A cysteine sits among arginines on one helix of the target, an ArsR family transcriptional regulator from Streptomyces. The binder, an antibody Fv, covers this helix and its surroundings. The structures and outcomes here come from a predictive model, so real binding may differ.

Target: MTTLRDRRVYRHAVLRCLYGAMERNRPEVSGTALREQLGLPDDDLGAACTYLVDEGLIMVDWTSHGTPATASLTHEGIRVMEGEEESDEAGPQG

Starting design: VH: QVQLVQSGAEVKKPGSSVKVSCKASGGDSIDLLAHWVRQAPGQGLEWIGRIAPIDGKTNYNQKFKGRATITADKSTSTAYMELSSLRSEDTAVYYCARDSYSGTGLSIYWGQGTLVTVSS VL: QIQLTQSPSSLSASVGDRVTITCSASSSIDFVYWYQQKPGKAPKAWIYYASRLESGVPSRFSGSGSGTDYTLTISSLQPEDFATYYCQQSDSSPYTFGGGTKVEIK

Co-folded model of the target and the binder:
Amino acid sequence: MTTLRDRRVYRHAVLRCLYGAMERNRPEVSGTALREQLGLPDDDLGAACTYLVDEGLIMVDWTSHGTPATASLTHEGIRVMEGEEESDEAGPQG
Amino acid sequence: QVQLVQSGAEVKKPGSSVKVSCKASGGDSIDLLAHWVRQAPGQGLEWIGRIAPIDGKTNYNQKFKGRATITADKSTSTAYMELSSLRSEDTAVYYCARDSYSGTGLSIYWGQGTLVTVSS
Amino acid sequence: QIQLTQSPSSLSASVGDRVTITCSASSSIDFVYWYQQKPGKAPKAWIYYASRLESGVPSRFSGSGSGTDYTLTISSLQPEDFATYYCQQSDSSPYTFGGGTKVEIK
Repeated sequence: MTTLRDRRVYRHAVLRCLYGAMERNRPEVSGTALREQLGLPDDDLGAACTYLVDEGLIMVDWTSHGTPATASLTHEGIRVMEGEEESDEAGPQG
Repeated sequence: QVQLVQSGAEVKKPGSSVKVSCKASGGDSIDLLAHWVRQAPGQGLEWIGRIAPIDGKTNYNQKFKGRATITADKSTSTAYMELSSLRSEDTAVYYCARDSYSGTGLSIYWGQGTLVTVSS
Repeated sequence: QIQLTQSPSSLSASVGDRVTITCSASSSIDFVYWYQQKPGKAPKAWIYYASRLESGVPSRFSGSGSGTDYTLTISSLQPEDFATYYCQQSDSSPYTFGGGTKVEIK
């Protein structure tokens, strides 16, 4: 059972990965790459991505198995991550 | 802050095996990936493999031809790397490097290193 | 496997100098990291995802690049910056490191 704290960490990890790729003009990241970079099982990755889609921070093309085929930051996701980068401060992440 | 403490230095004969441990401590760390990397004397860094402690999935550098075995024990926050059929060329400092969250964000933390010396 | 070529392999520089280290990949990559290593010590995470400074890394450090060409820059070298710097890719297994760039006092 994944804790609520674990889910927050997973969401943050997804956002960081997508932001890094966006900075290098790579707007989409495959679900395979996300799993490889983060070491997340499909259920945890799917849940993190669902949360972020519901928050309007990412867009996801889903597989038939409820896992991301690709993911990318929305405009709002970019703005959130730019704010985090500028502050470079400890604190809650959304 | 996450601290990684590795097991002590080892001296081994060719053909034997070594198992190095790497224990994470400090705060409420959550590990995503645990990597093993080695550095021969005076040389650069070489990736051995990794484990995702969440589900135990591993990925190895094929250079080690099945000689390396990486495991993790989530209950003790400890990762292990065993290298078998040791050769003199395996003399190196072995590092664990872990993607960990420590309340302020994700970072990569490195253990202090474990010198493994293989000599006849 | 993806090869990373760092250049130069070593350099001598004075305090206050601007230092640039390059890392060239044999194919296009996204997930690039930089590590600082001082003699007898473990590497330290320094820059993640090509350009993002790890916590506590001085702002005189910067990372940039895309595709196959990445750089680490020190705008004004300080005594504590003399170390070996490694780039690393994690796009494709086996994950690989550059050969390192040793920054020495002139």

Residues are numbered sequentially along each chain. Every variant is built on the baseline, the best design so far.

## Variant 1: Ile54 and Asp30

The first substitutions are leucine in place of heavy-chain Ile54, which touches target Tyr10 and Pro41, and alanine in place of light-chain Asp30, which bonds with target Arg24 and Arg26. The predicted effect on binding is strongly favorable, and both enter the baseline.

Leu54 keeps the same partners, while Ala30 rests against both arginines. Light-chain Gly65 gains a backbone hydrogen bond to Arg24, and light-chain Asp91 a salt bridge to Arg26. The arginines may settle better this way, though either substitution could account for the gain.

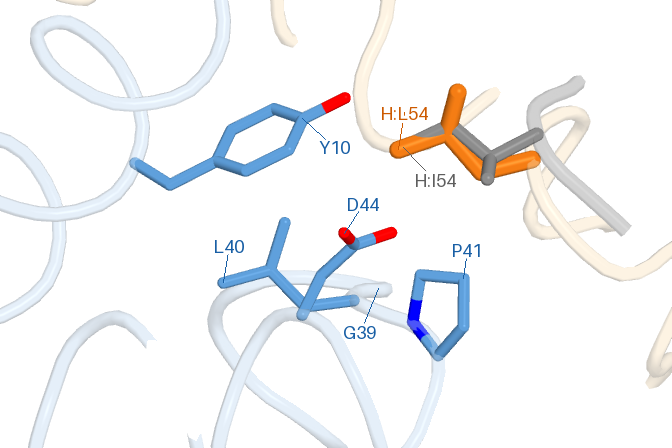
Leucine in place of heavy-chain Ile54 near target Tyr10 and Pro41, with the old side chain gray, the new orange and the target blue. In every panel, a dashed line is a polar contact in that particular model; the discussion ignores those that don't recur across predictions.

## Variant 2: Ala30 and Phe31

The light chain takes arginine in place of Ala30, beside target Arg24 and Arg26, and tyrosine in place of Phe31, which contacts target Cys17, Ala21 and Gln37. Modelled binding is greatly diminished. No reliable complex emerges, but charge repulsion or a crowded hydroxyl could be responsible.

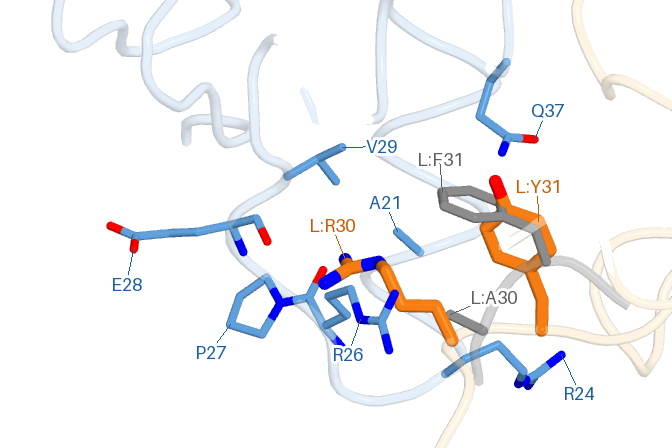
Light-chain Arg30 and Tyr31 overlaid on the baseline pose, near target Arg24, Arg26 and Gln37.

## Variant 3: Ala52 and Phe31

With asparagine in place of heavy-chain Ala52, which lies against target Gly39, and histidine in place of light-chain Phe31, the design should fall far behind the baseline. Its placement is uncertain. Both substitutions put polar groups where nonpolar packing may be needed.

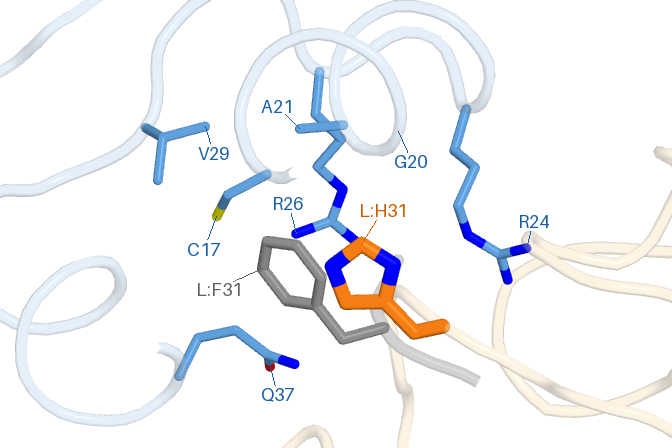
Histidine in place of light-chain Phe31, near target Cys17, Ala21 and Gln37.

## Variant 4: Asp28 and Tyr101

The heavy chain gets glutamate in place of Asp28, which has a backbone hydrogen bond with target Arg5, and phenylalanine in place of Tyr101, which touches target Val9. The design is expected to bind about as well, and the baseline stays. Glu28 forms a salt bridge with Arg5 and Phe101 still meets Val9, suggesting the hydroxyl contributes little.

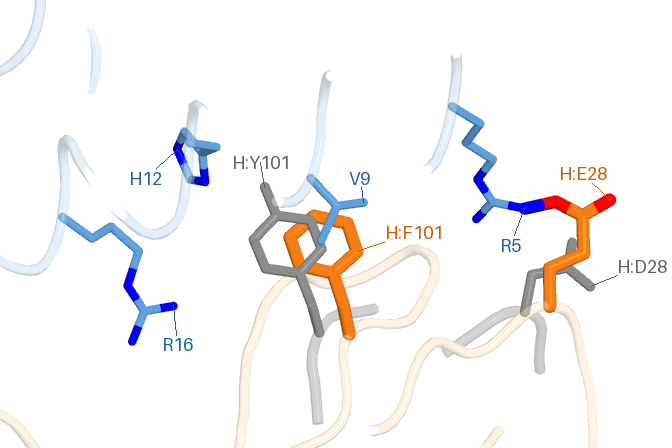
Heavy-chain Glu28 and Phe101, with target Arg5 and Val9.

## Variant 5: Leu54 and Tyr48

Next come valine in place of heavy-chain Leu54, against target Tyr10 and Pro41, and glutamine in place of light-chain Tyr48, against target Arg16. The prediction is neutral, and neither is kept.

Val54 reaches only Pro41, and Gln48 has no stable partner. Light-chain Arg52 moves near Arg16 and switches its salt bridge from target Glu23 to Asp88. The lost contacts seem dispensable or compensated.

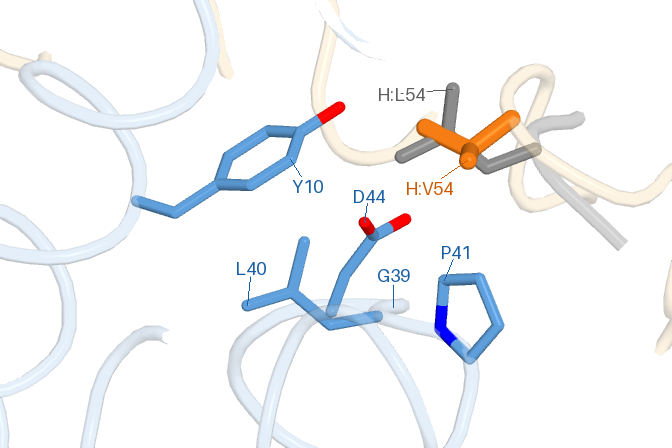
Valine in place of heavy-chain Leu54, near target Tyr10 and Pro41.

## Variant 6: Leu33 and Tyr49

Valine goes in place of heavy-chain Leu33, beside target Gly39, and arginine in place of light-chain Tyr49, which covers target Arg16, Cys17 and Gly20. Predicted binding drops sharply, with no dependable structure. Trading a ring for a positive charge beside Arg16 is one plausible cause.

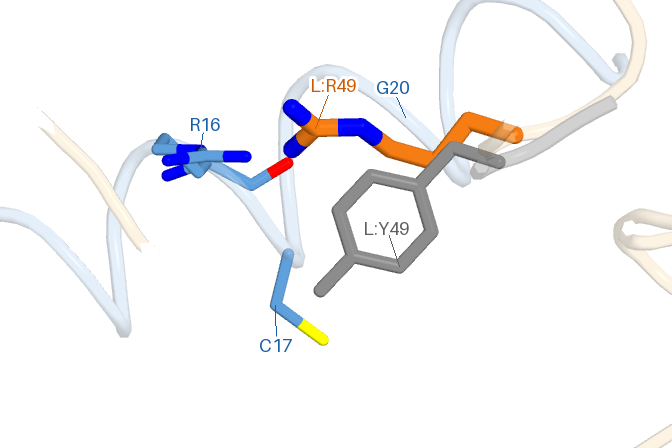
Light-chain Arg49 overlaid on the baseline pose, near target Arg16, Cys17 and Gly20.

## Variant 7: Ala30 and Ser90

This light chain has valine in place of Ala30, against target Arg24 and Arg26, and glycine in place of Ser90, which hydrogen-bonds to target Gln37. It should come out level with the baseline, which stands.

Val30 adds contact with target Ala21. Gly90 retains only the backbone bond, but light-chain Tyr33 now bonds to Gln37, perhaps offsetting the loss.

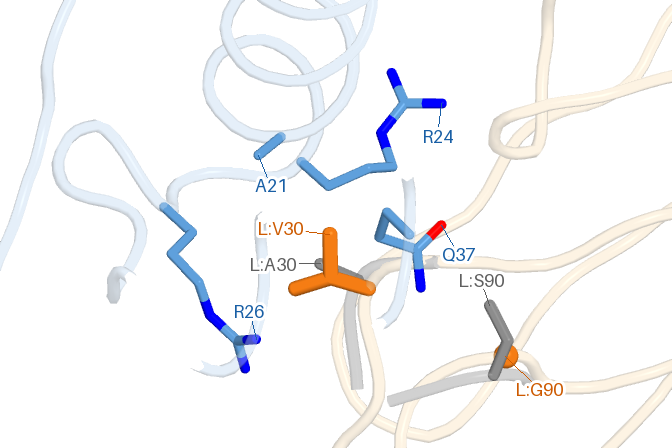
Light-chain Val30 and Gly90, with target Ala21, Arg24, Arg26 and Gln37.

## Variant 8: Lys57 and Leu106

The heavy chain receives isoleucine in place of Lys57, which has no lasting target contact, and aspartate in place of Leu106, which leans on target Arg16. The pair is predicted to make binding much worse, leaving the pose unresolved. An acid near arginine sounds attractive, but may not replace leucine's packing.

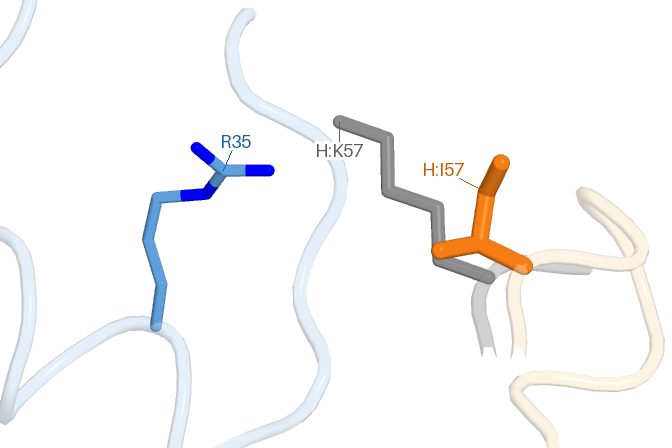
Heavy-chain Ile57 overlaid on the baseline pose, near target Arg35.

## Variant 9: Asp91 and Tyr95

Here the light chain carries serine in place of Asp91, the partner of target Arg26, and arginine in place of Tyr95, which hydrogen-bonds to target Glu36. The computed verdict is strongly unfavorable. New contacts are unclear, but removing an acid and adding a base probably suits this arginine-rich surface poorly.

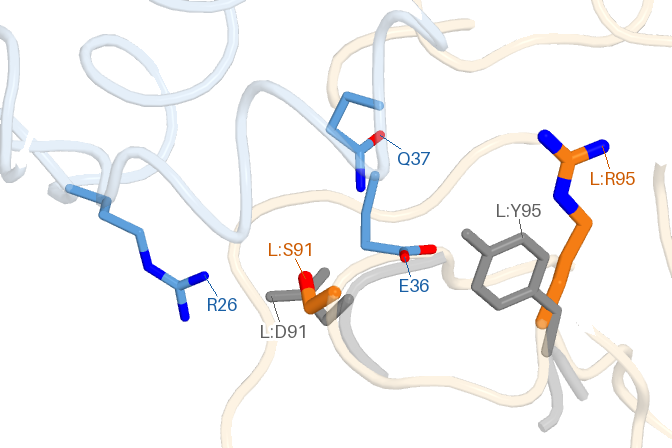
Light-chain Ser91 and Arg95 overlaid on the baseline pose, near target Arg26, Glu36 and Gln37.

## Variant 10: Leu106 and Phe31

Glutamate in place of heavy-chain Leu106, beside target Arg16, accompanies leucine in place of light-chain Phe31, beside target Cys17. Modelled binding is much weaker, with no trustworthy pose. A longer acid may be no substitute for leucine, although losing the ring could also explain the result.

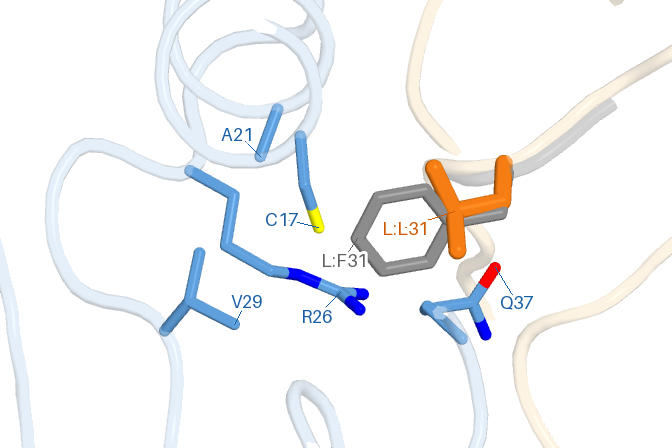
Light-chain Leu31 overlaid on the baseline pose, near target Cys17, Ala21 and Gln37.

## Variant 11: two serines

With serine in place of those same residues, heavy-chain Leu106 and light-chain Phe31, the design should trail the baseline by a wide margin. The model cannot place it reliably. Serine is probably too small and polar to reproduce the packing at one or both positions.

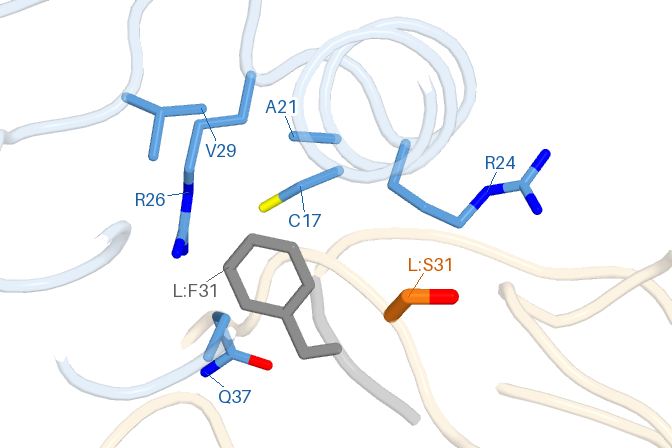
Light-chain Ser31 overlaid on the baseline pose, near target Cys17, Ala21 and Gln37.

## Variant 12: Leu54 and Ile29

Arginine goes in place of heavy-chain Leu54, against target Tyr10 and Pro41, and glutamine in place of light-chain Ile29, which only grazes target Arg26. This design is expected to bind far worse, and its orientation is uncertain. Arginine may fit the nonpolar contact poorly, or glutamine may unsettle its own loop.

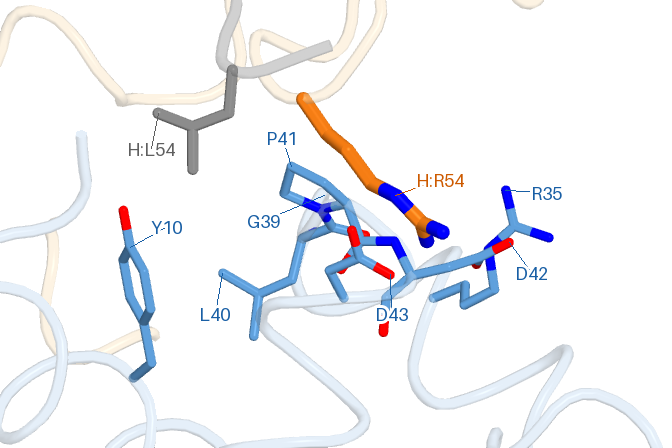
Heavy-chain Arg54 overlaid on the baseline pose, near target Tyr10 and Pro41.

## Variant 13: Pro53 and Gly105

The heavy chain takes leucine in place of Pro53 and serine in place of Gly105, two residues without consistent target contacts. The prediction is favorable, and both join the baseline.

Neither new residue engages the target steadily. However, heavy-chain Leu32 now meets target Leu38 and Leu40, and heavy-chain Leu33 regains Leu38. Proline and glycine strongly influence backbone shape, so the benefit may come from reshaped loops.

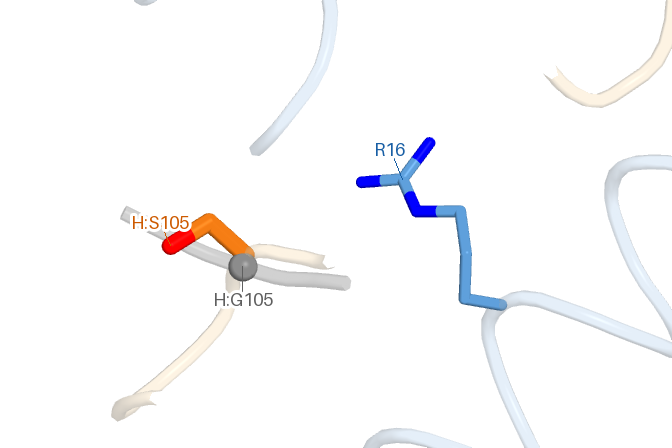
Serine in place of heavy-chain Gly105, near target Arg16.

## Variant 14: Asp28 and Val32

Threonine in place of heavy-chain Asp28, now salt-bridged to target Arg5, comes with leucine in place of light-chain Val32, which has no regular target partner. Predicted binding falls steeply. Thr28 keeps the backbone bond but loses the salt bridge, while light-chain Leu32 gains no contact. The missing charge or crowding within the antibody could be the cause.

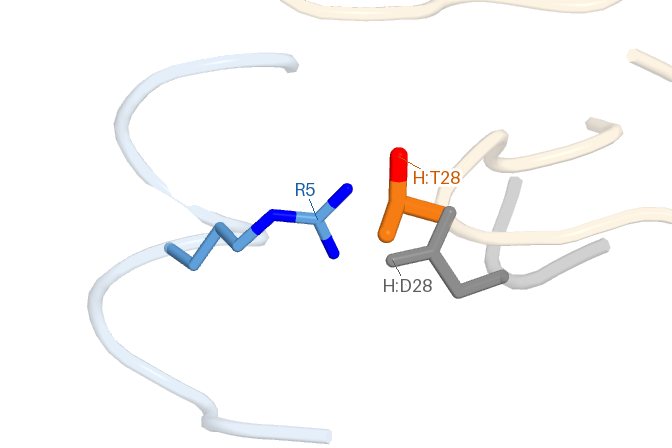
Threonine in place of heavy-chain Asp28, near target Arg5.

## Variant 15: Phe31 and Tyr95

The light chain gets valine in place of Phe31, beside target Cys17, and isoleucine in place of Tyr95, bonded to target Glu36. It should rank far below the baseline. No clear pose emerges, but valine likely lacks the ring's reach, and isoleucine has no hydroxyl to offer.

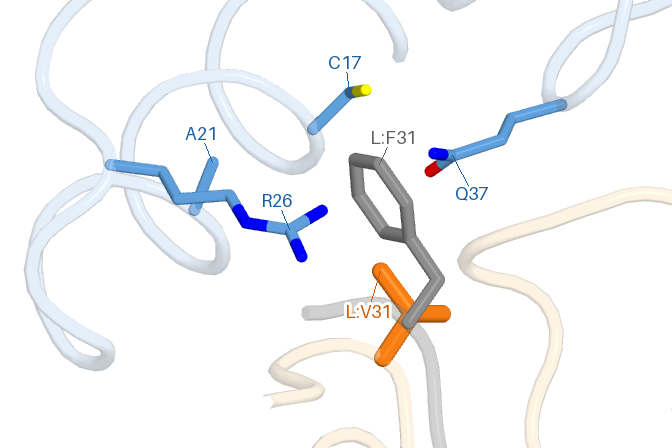
Valine in place of light-chain Phe31, near target Cys17, Ala21 and Gln37.

## Variant 16: Leu33 and Phe31

Phenylalanine in place of heavy-chain Leu33, against target Leu38 and Gly39, is paired with leucine in place of light-chain Phe31. Together they are predicted to weaken binding greatly.

Phe33 adds target Gln37, but Leu31 loses target Cys17 and Ala21. Heavy-chain Arg50 also trades its salt bridge with target Glu36 for a backbone bond. The losses apparently outweigh the gains.

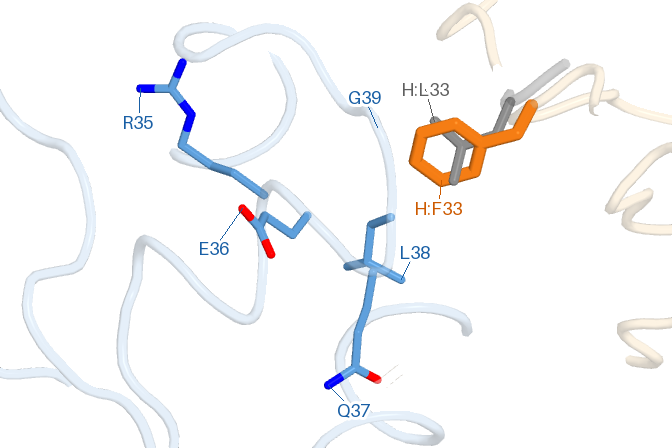
Phenylalanine in place of heavy-chain Leu33, near target Gln37, Leu38 and Gly39.

## Variant 17: Arg50 and Phe31

Lysine goes in place of heavy-chain Arg50, paired with target Glu36, and methionine in place of light-chain Phe31. The computed effect is strongly unfavorable.

Met31 keeps target Ala21 and Gln37 but misses Cys17. Lys50 bonds only to the backbone of Glu36, which also loses its bonds to heavy-chain Asn59 and light-chain Tyr95. Similar chemistry seems insufficient without matching shape.

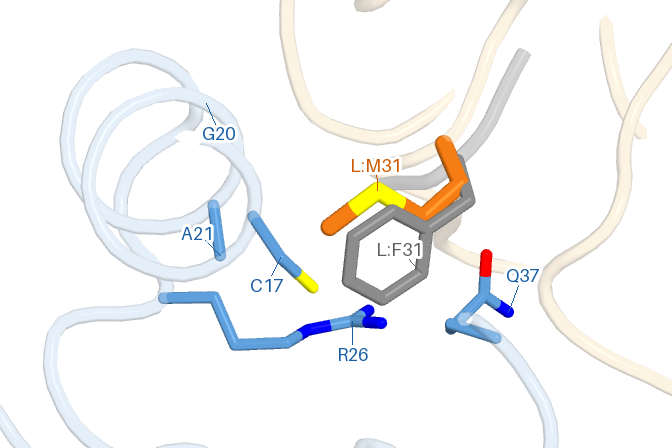
Methionine in place of light-chain Phe31, near target Cys17, Ala21 and Gln37.

## What this target wants

The best design is variant 13, predicted to bind far better than the start. It carries heavy-chain Leu53, Leu54 and Ser105, plus light-chain Ala30.

Final design: VH: QVQLVQSGAEVKKPGSSVKVSCKASGGDSIDLLAHWVRQAPGQGLEWIGRIALLDGKTNYNQKFKGRATITADKSTSTAYMELSSLRSEDTAVYYCARDSYSGTSLSIYWGQGTLVTVSS VL: QIQLTQSPSSLSASVGDRVTITCSASSSIAFVYWYQQKPGKAPKAWIYYASRLESGVPSRFSGSGSGTDYTLTISSLQPEDFATYYCQQSDSSPYTFGGGTKVEIK

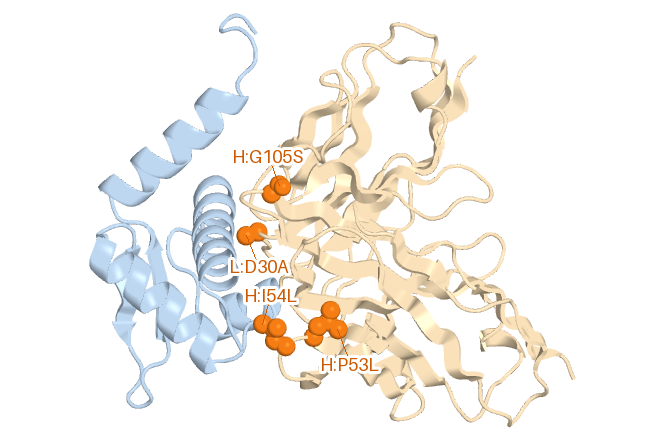
The final complex, with the target pale blue, the binder pale orange and the substituted side chains as orange spheres.

The predictions favor aromatic cover over target Cys17, supplied by light-chain Phe31 and Tyr49. Every variant replacing Phe31 fares far worse, though each includes a second substitution. They also favor nonpolar side chains at heavy-chain 32, 33 and 54, along target Leu38 to Pro41, and a small, uncharged one at light-chain 30. Loop positions without direct contacts can matter too.

Around this packing, the favored design pairs charges: heavy-chain Asp28 with target Arg5, light-chain Asp91 with target Arg26, and heavy-chain Arg50 with target Glu36, supported by light-chain Tyr95. Within the limits of paired substitutions, the predictions argue against breaking those links, adding positive charge near the target's arginines, or making heavy-chain Leu106 polar or acidic.